A binder for this site on a nucleotidyltransferase domain-containing protein had to reconcile two kinds of chemistry. A helix offered aromatic and aliphatic side chains, which shed water readily, while acidic and hydroxyl groups on that helix and the neighboring loops needed either water or a polar partner.

The target sequence was: MSIKESYGRNRAIRRFVKKAKELLSDELIDILIYGSVVRGEAKPESDIDVIVIVNREEFESQMKLASLAFDVLMDTGEYISVQAVKLEDFNRDTIFMRNVREEAIHVV

The starting binder was a nanobody: QVQLVESGGGLVQAGGSLRLSCAASGSTSNIKAMGWYRQAPGKQRELVAAIDKDGFILYADSVKGRFTLSRDNAKNTVYLQMNSLKPEDTAVYYCNVFHRRQYWGQGTQVTVSS

Predicted complex (target, then binder):
């Protein structure tokens, strides 16, 4: 992965995190980055995989975060695939969530 | 390289309808977003509607409830159904596709007469 590709992803992540904190305020519990980006396996076309842990309003938060991801795409060219999840759902013992908890980088 | 073929547009009376179409071809794997922007004379180009690869659709406030964006994934084609057209909708409408970068159509004129 080139230095420019890594720099572009970092800029997209910083912008997303900053705006997500502003948009969600008290709803926001945590922001997790996982998948190929954190494993060092990302290709130029790879999405940035993000889970946002929220308090109660997962549907409304999902809509706000999807709109933000679109703005980040237009600004940076990087696609953020985001899913809003309540803490209780994140804590379920599923293979997927276990893998996320093991590899994710907390950015809040 | 992505090639865009736009169709639709034209002259219509206020209250009428038009349907725009935009088909993307060429190197179309991993299209991140597709949609429509418009530009009226003397104004900046503005988003009308776009759909991302997860299926989220964003509309400009001025067109919500009147315009409907849809996508045929098999053909990499988006359609903009424009109902209840107003003179304020008069503009050149541009297809936009985000692949590794943005691609723009040549634009199609929509003119709504009162």
């Amino acid at each position: 992965m080139s230095i420019k590709e890594s720099y572009g992803r970092n800029r997209a992540i910083r912008r997303f995190v900053k705006k997500a904190k502003e948009l969600l305020s008290d709803e926001l519990i945590d922001i997790l980055i996982y998948g190929s980006v954190v494993r060092g396996e990302a290709k130029p076309e790879s999405d940035i995989d993000v889970i946002v842990i929220v308090n109660r309003e997962e549907f409304e938060s999902q809509m706000k975060l999807a709109s933000l991801a679109f703005d980040v795409l237009m600004d940076t060219g990087e696609y953020i695939s985001v899913q809003a999840v309540k803490l209780e759902d994140f804590n379920r013992d599923t293979i997927f969530m276990r893998n996320v908890r093991e590899e994710a980088i907390h950015v809040v | 390289q992505v090639q865009l073929v736009e169709s639709g547009g034209g002259l219509v009376q206020a209250g009428g309808s038009l349907r725009l179409s935009c088909a993307a071809s060429g190197s179309t794997s991993n299209i991140k977003a597709m949609g429509w922007y418009r530009q009226a004379p003397g104004k900046q180009r503005e988003l009308v509607a776009a759909i991302d690869k997860d299926g989220f659709i964003l509309y400009a406030d001025s067109v919500k409830g009147r315009f409907t964006l849809s996508r045929d994934n098999a053909k990499n084609t988006v359609y903009l159904q424009m109902n209840s057209l107003k003179p304020e909708d008069t503009a050149v409408y541009y297809c936009n596709v985000f692949h590794r970068r943005q691609y723009w159509g040549q634009g199609t004129q929509v003119t709504v007469s009162s």

Residues are numbered sequentially along each chain, without an antibody numbering scheme. Nothing was measured experimentally; all structures and binding effects were computational predictions.

The target's helical surface ran from A66 to T76, flanked by loops at P44 to D47 and G77 to Y79. The nanobody met it with its three binding loops: CDR1 (including positions 30 to 33), CDR2 (50 to 58) and CDR3 (98 to 100). Edits always refer to the binder, and each mutant was compared with the baseline, the best design up to that point.

The complex bearing A50W+D52W+F56V was predicted to be far looser than the starting one. In CDR2, A50 had touched the target's F70, D52 had lain against Y79, and F56 had covered M63, A66 and S67. The mutant could not be placed reliably. Two tryptophans may have crowded the interface while valine covered less helix, but these effects could not be separated.

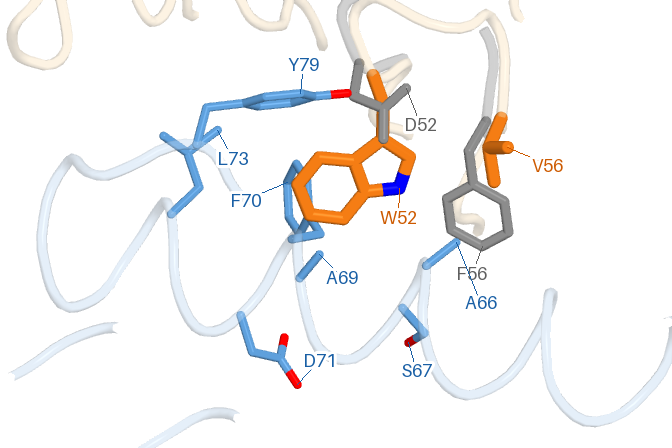
D52W and F56V laid onto the earlier pose near target A66, F70 and Y79, with old side chains gray, new ones orange and target residues blue. Dashes in these pictures mark polar contacts in a single prediction; only those that persist from model to model count as bonds in the text.

On assessment, K53R+F56M+L58I was predicted to underperform the baseline by a wide margin. The binder's K53 had formed a salt bridge with the target's D47 and leaned on Y79, while F56 and L58 had rested on the helix, the latter at F70. Although each edit kept its residue's charge or hydrophobicity, no dependable pose emerged, suggesting that shape mattered too.

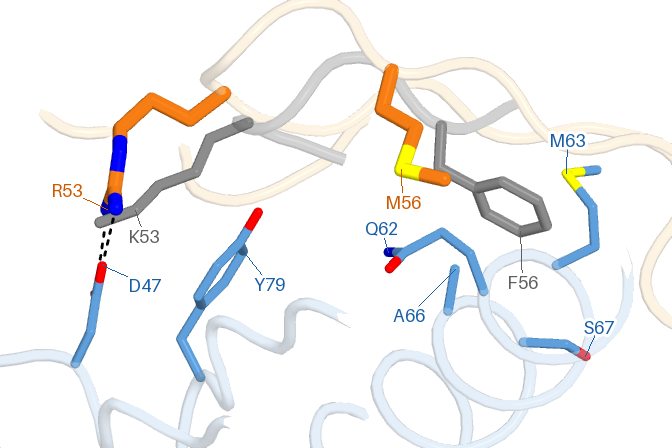
F56M and K53R near target D47, M63, A66 and Y79.

With L58R+F98Y engineered into the binder, the target was expected to find it a tighter partner. R58 preserved the leucine's contact with the target's F70 and added a hydrogen bond to S67 and a salt bridge with D71. Arginine suits such a boundary, having a hydrocarbon stem and a charged, hydrogen-bonding tip. In CDR3, Y98 kept the target's L73 and M74 but not G77. The binder's F56 also reached F70, while D54 lost its backbone hydrogen bond to Y79. Both edits entered the baseline, their individual contributions unresolved.

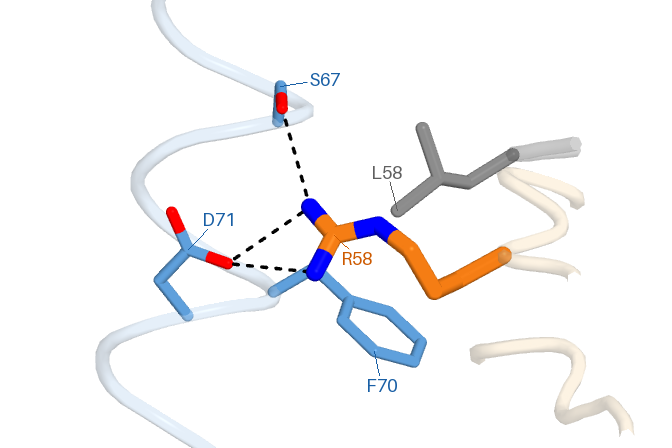
L58R beside target S67, F70 and D71.

The complex formed with D52I was likely tighter, according to the prediction. Aspartate had touched only the target's Y79, whereas isoleucine contacted both F70 and Y79. Replacing a carboxylate between two aromatic rings with hydrocarbon plausibly improved packing and lowered the cost of removing water. The binder's D54 exchanged a side-chain hydrogen bond to Y79 for a backbone one. I52 was carried forward.

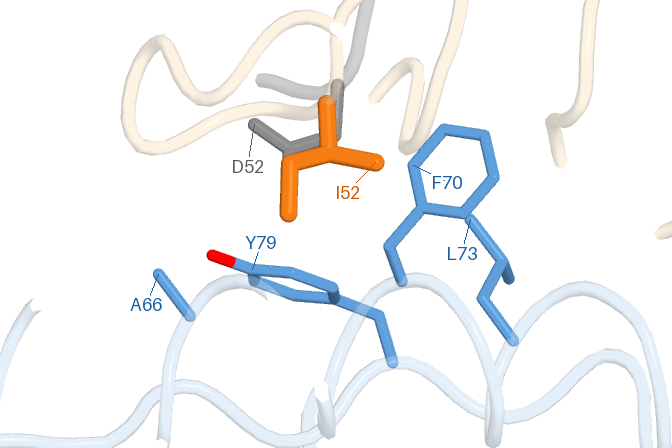
D52I among target A66, F70, L73 and Y79.

Assessed next, I52H fell far below the baseline in predicted binding. Isoleucine's contacts with the target's F70 and Y79 gave way to an uncertain pose. A flat, polar imidazole was presumably a poor substitute for a branched aliphatic group in this space.

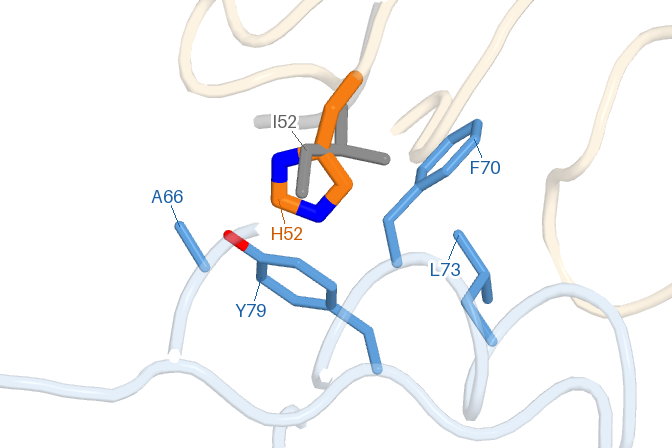
I52H among target A66, F70, L73 and Y79.

Given A50R+F56H, the binder was expected to be a much looser partner. A50 had sat against the target's F70, and F56 across A66, S67 and F70. No trustworthy complex was obtained. A long cation may not have fitted where a methyl group had, and histidine offered less hydrophobic surface; either could have contributed.

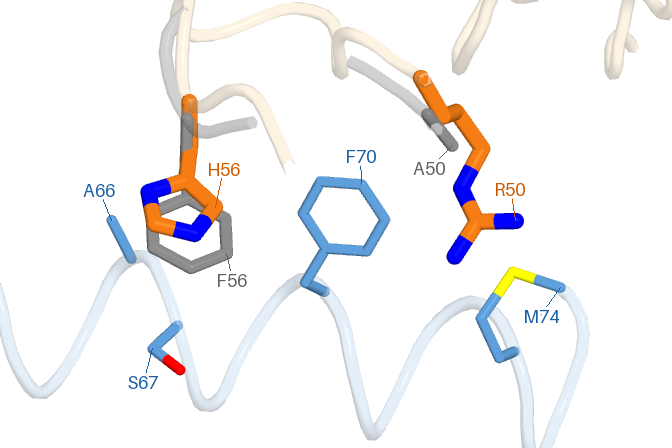
F56H and A50R near target A66, S67, F70 and M74.

For R58H, the modelled complex was far looser than the baseline's. Histidine still touched the target's F70, but the hydrogen bond to S67 and the salt bridge with D71 disappeared. Shorter and mostly uncharged, it apparently could not serve these polar neighbors, which supported a role for arginine in the earlier gain.

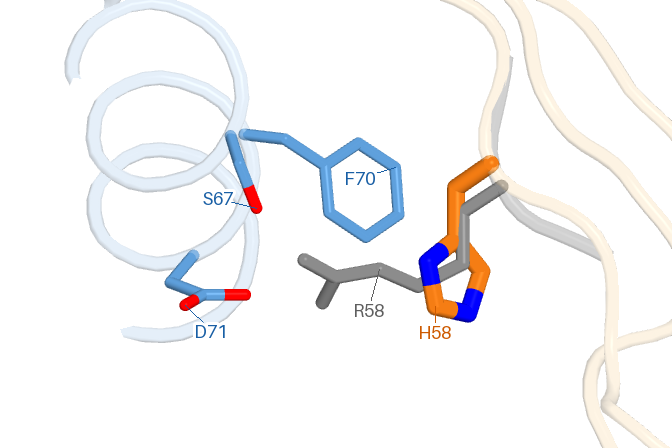
R58H beside target S67, F70 and D71.

The A33M mutant was predicted to perform much like the baseline. In CDR1, alanine had only grazed the target's L73, and methionine settled against M74. There was evidently room for the longer side chain, but its new contact brought no clear benefit, and A33 stayed.

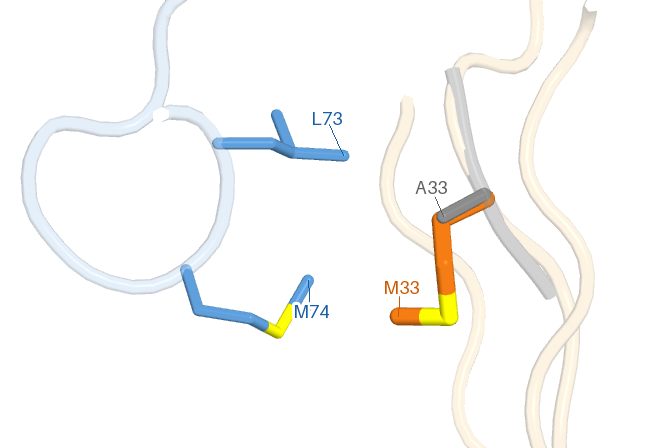
A33M near target L73 and M74.

With N30L+F56P+Y98D installed, the target was expected to hold the binder far more loosely. N30 had hydrogen-bonded to the target's E45 backbone and to D47, F56 had covered the helix, and Y98 had touched L73. The mutant's position was unresolved. Leucine lacks asparagine's hydrogen-bonding amide, proline constrains the backbone, and aspartate is ill suited to a leucine neighbor, so all three edits were suspect.

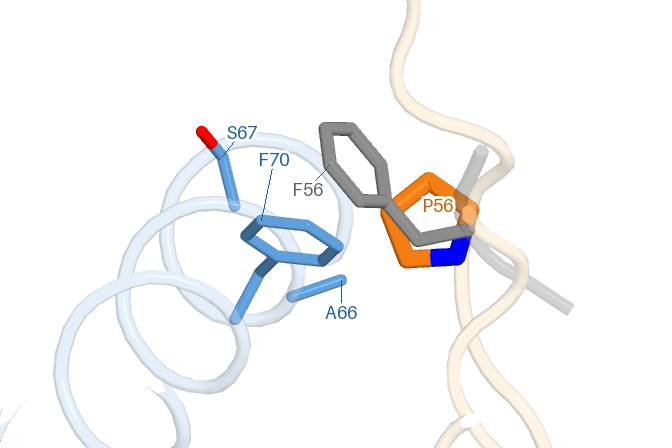
F56P laid onto the earlier pose near target A66, S67 and F70.

The complex carrying R58K was computed to be looser. Lysine reproduced arginine's interactions with the target's S67, F70 and D71, so the local contacts did not explain the decline. Elsewhere, the binder's N30 lost its hydrogen bond to D47 and F56 lost touch with F70, perhaps reflecting a subtly different fit.

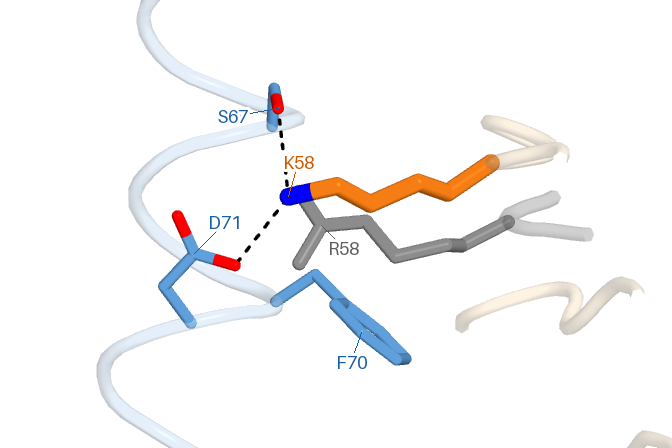
R58K beside target S67, F70 and D71.

On evaluation, K53M+F56M+R58Y trailed the baseline heavily in predicted binding. The edits removed the cations that had paired with the target's D47 and D71 and replaced the ring over A66, S67 and F70 with a flexible chain. No reliable pose was found, and the loss of charge complementarity was only one possible cause.

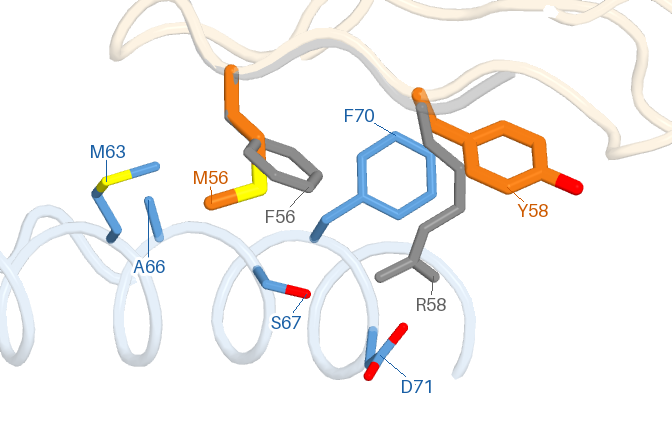
R58Y and F56M laid onto the earlier pose near target A66, S67, F70 and D71.

Introducing I52E+K53A was predicted to give the target a far looser partner. I52 had contacted the target's F70 and Y79, and K53 had engaged D47 and Y79. The binding geometry became uncertain. Together, the edits put an acid at a hydrophobic position and removed a positive charge, which probably suited this acidic site poorly.

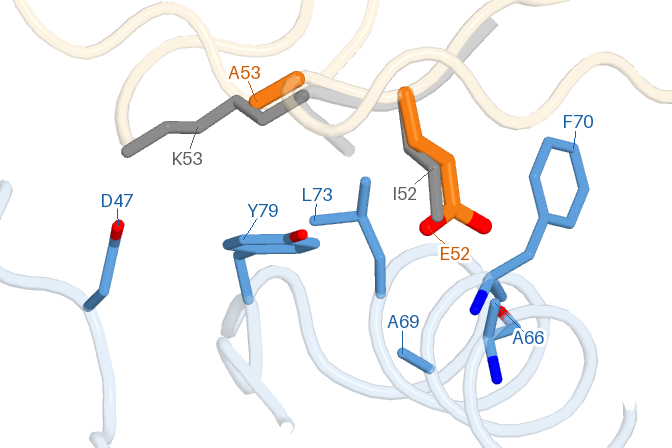
I52E and K53A laid onto the earlier pose near target D47, F70 and Y79.

The complex made with A33S+F56Y+R100L was predicted to be tighter. Y56 retained the ring's contacts with the target's A66, S67 and F70, and its hydroxyl added a hydrogen bond to S67. S33 merely brushed L73 and M74. In CDR3, R100 had formed a salt bridge with E45 in the starting design, but by this stage simply lay against P44 and E45, as leucine also did. The new hydrogen bond was an attractive explanation, though no mutant isolated it. All three edits joined the baseline.

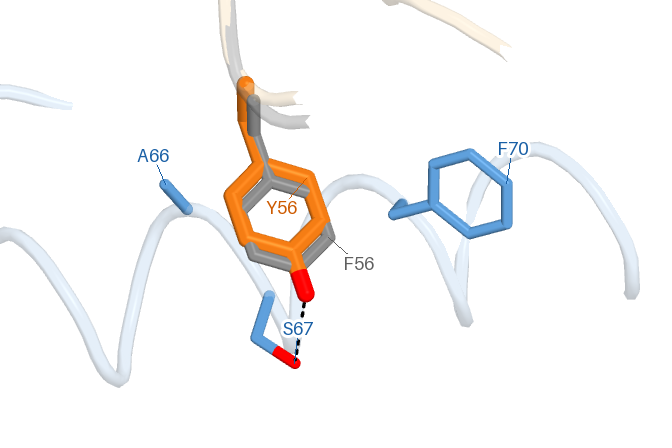
F56Y against target A66, S67 and F70.

When assessed, I52D+Y56F+R58L was predicted to underperform the baseline greatly. Restoring these starting residues shifted the pose. D52 touched and hydrogen-bonded to the target's Y79 but gave up isoleucine's contacts with A69 and F70. F56 moved to Q62 and A66, and L58 touched S67 and F70 without arginine's polar bonds. The binder's N30 also lost D47, and L100 left P44 and E45, suggesting that the CDR2 side chains jointly helped to position the other loops.

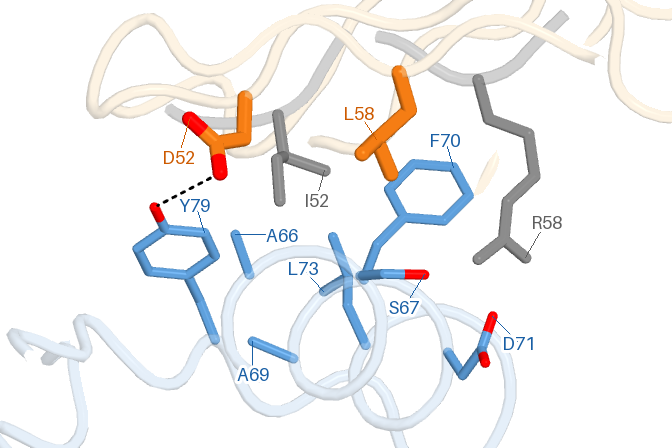
R58L and I52D near target S67, F70, D71 and Y79.

With Y56E built in, the target was expected to find the binder a much looser partner. Tyrosine had spread over the target's A66, S67 and F70 while hydrogen-bonding to S67; the glutamate mutant had no well-defined pose. A carboxylate can accept hydrogen bonds, but it probably could not replace the ring's surface, and it added negative charge beside a helix bearing D71.

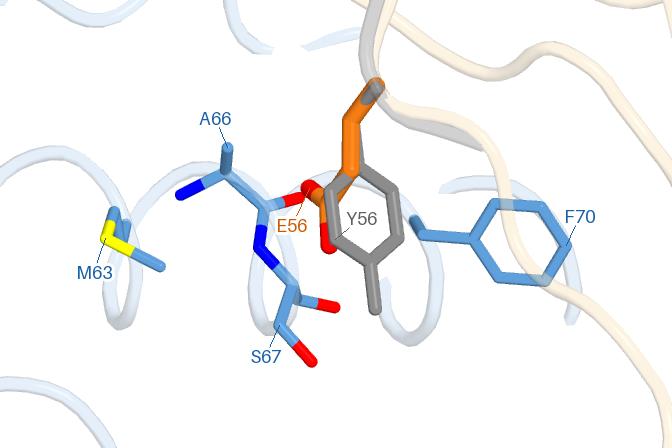
Y56E laid onto the earlier pose near target M63, A66, S67 and F70.

The modelled complex with N30I+K32R+I52V was far looser. I30 still touched the target's E45 but lost the hydrogen bonds to its backbone and to D47. R32 kept lysine's contacts with L73, Y79 and the G77 backbone, and added backbone hydrogen bonds to E45 and S46. The smaller V52 retained F70 and Y79 but lost A69, while the binder's D54 traded its backbone bond to Y79 for side-chain interactions. Arginine's extra bonds did not rescue the combination, and no single edit could be blamed.

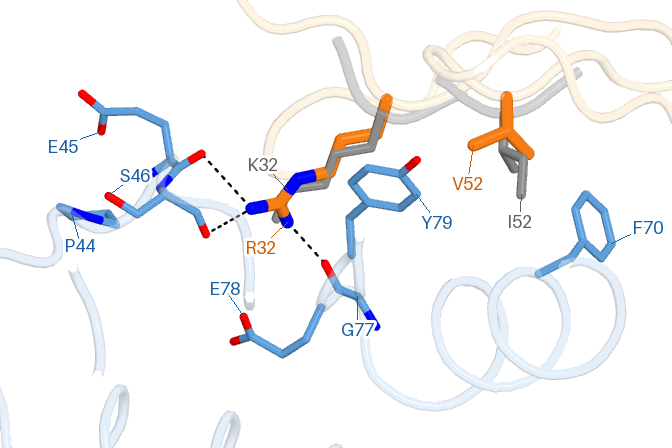
K32R and I52V near target E45, S46, F70, G77 and Y79.

Reassessed in the Y56 background, R58K was predicted to underperform the baseline. Lysine kept the target's F70 and the D71 salt bridge but lost arginine's hydrogen bonds to the side chain and backbone of S67, while the binder's Y56 gained contact with M63. Since lysine had also fallen short earlier with an S67 bond intact, the preference perhaps lay in the overall reach and shape of arginine's guanidinium group.

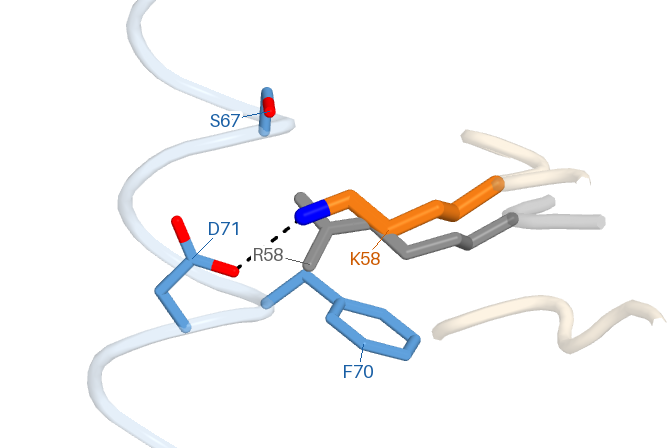
R58K beside target S67, F70 and D71.

Engineering in D54E was expected to yield a looser partner. Both residues made the same backbone hydrogen bond to the target's Y79, leaving the outcome unexplained by contacts. The longer acid may have been less suited to the conformation of CDR2.

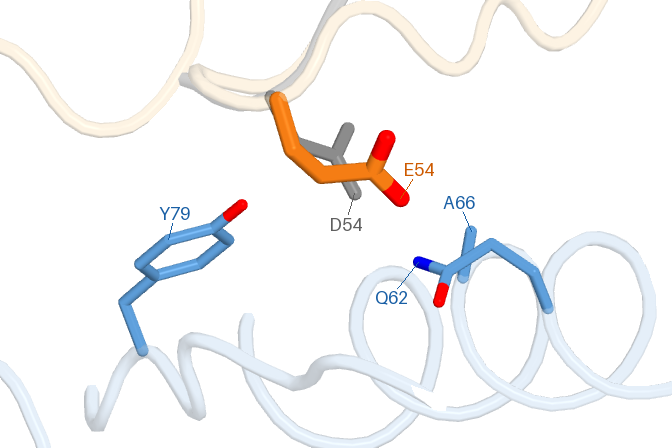
D54E near target Q62, A66 and Y79.

The complex bearing R58K+H99R+L100R was predicted to be far looser. K58 kept the target's S67, F70 and D71 but lacked the bond to the S67 backbone. Neither histidine nor arginine at 99 made a persistent contact, and R100 touched E45 without a salt bridge, losing P44. The binder's N30 lost D47, and Y56 lost F70. The decline exceeded that of R58K alone, implicating one or both CDR3 edits as well.

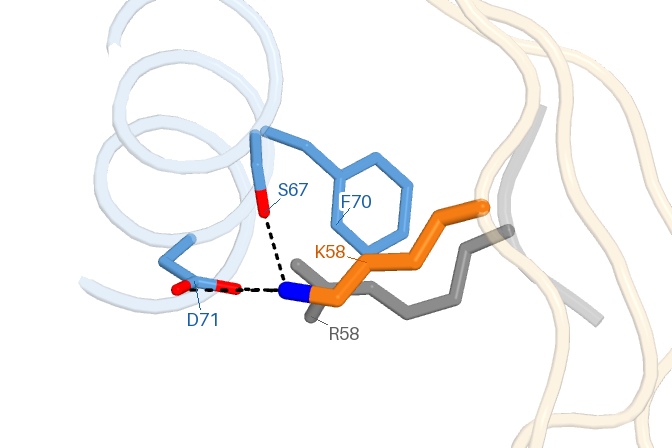
R58K beside target S67, F70 and D71.

The best design overall carried A33S+D52I+F56Y+L58R+F98Y+R100L. Its predicted binding was far better than that of the starting nanobody, and its interface was modelled with confidence.

Its sequence was: QVQLVESGGGLVQAGGSLRLSCAASGSTSNIKSMGWYRQAPGKQRELVAAIIKDGYIRYADSVKGRFTLSRDNAKNTVYLQMNSLKPEDTAVYYCNVYHLRQYWGQGTQVTVSS

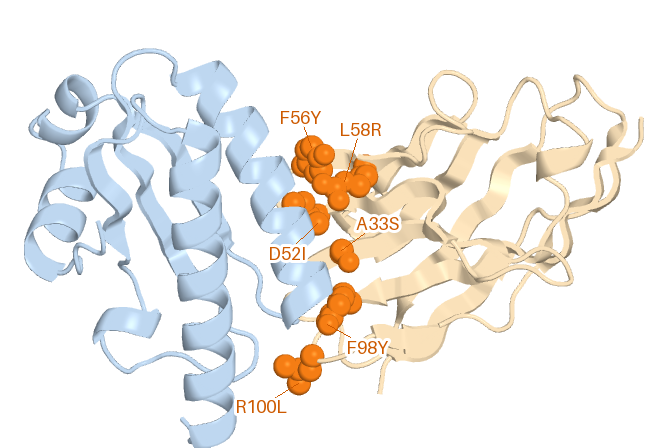
The final complex, with the target pale blue, the binder pale orange and side chains differing from the start as orange spheres.

The predictions favored a binder that surrounded the target's F70 and Y79 with nonpolar surface and satisfied the polar groups at their edges. CDR2 carried most of this interface. The clearest preferences were for isoleucine at 52, between those rings; an aromatic residue at 56, with tyrosine able to bond to S67; and arginine at 58, spanning S67, F70 and D71. Aspartate was preferred to glutamate at 54.

Other features were supported only by the modelled contacts and combined edits. The binder's L47 and small A50 lay against F70, K53 paired with D47, and N30 hydrogen-bonded to E45 and D47. K32 and Y98 met L73 and G77, and L100 rested on P44 and E45. Position 33 tolerated varied side chains.

The predictions argued against polar or acidic residues at 52, loss of the aromatic ring at 56, and lysine or histidine at 58, and more tentatively against bulk at 50 or removal of the charge at 53. Despite the target's acidity, extra positive charge was no general remedy: the favored cations were those placed to reach a specific partner.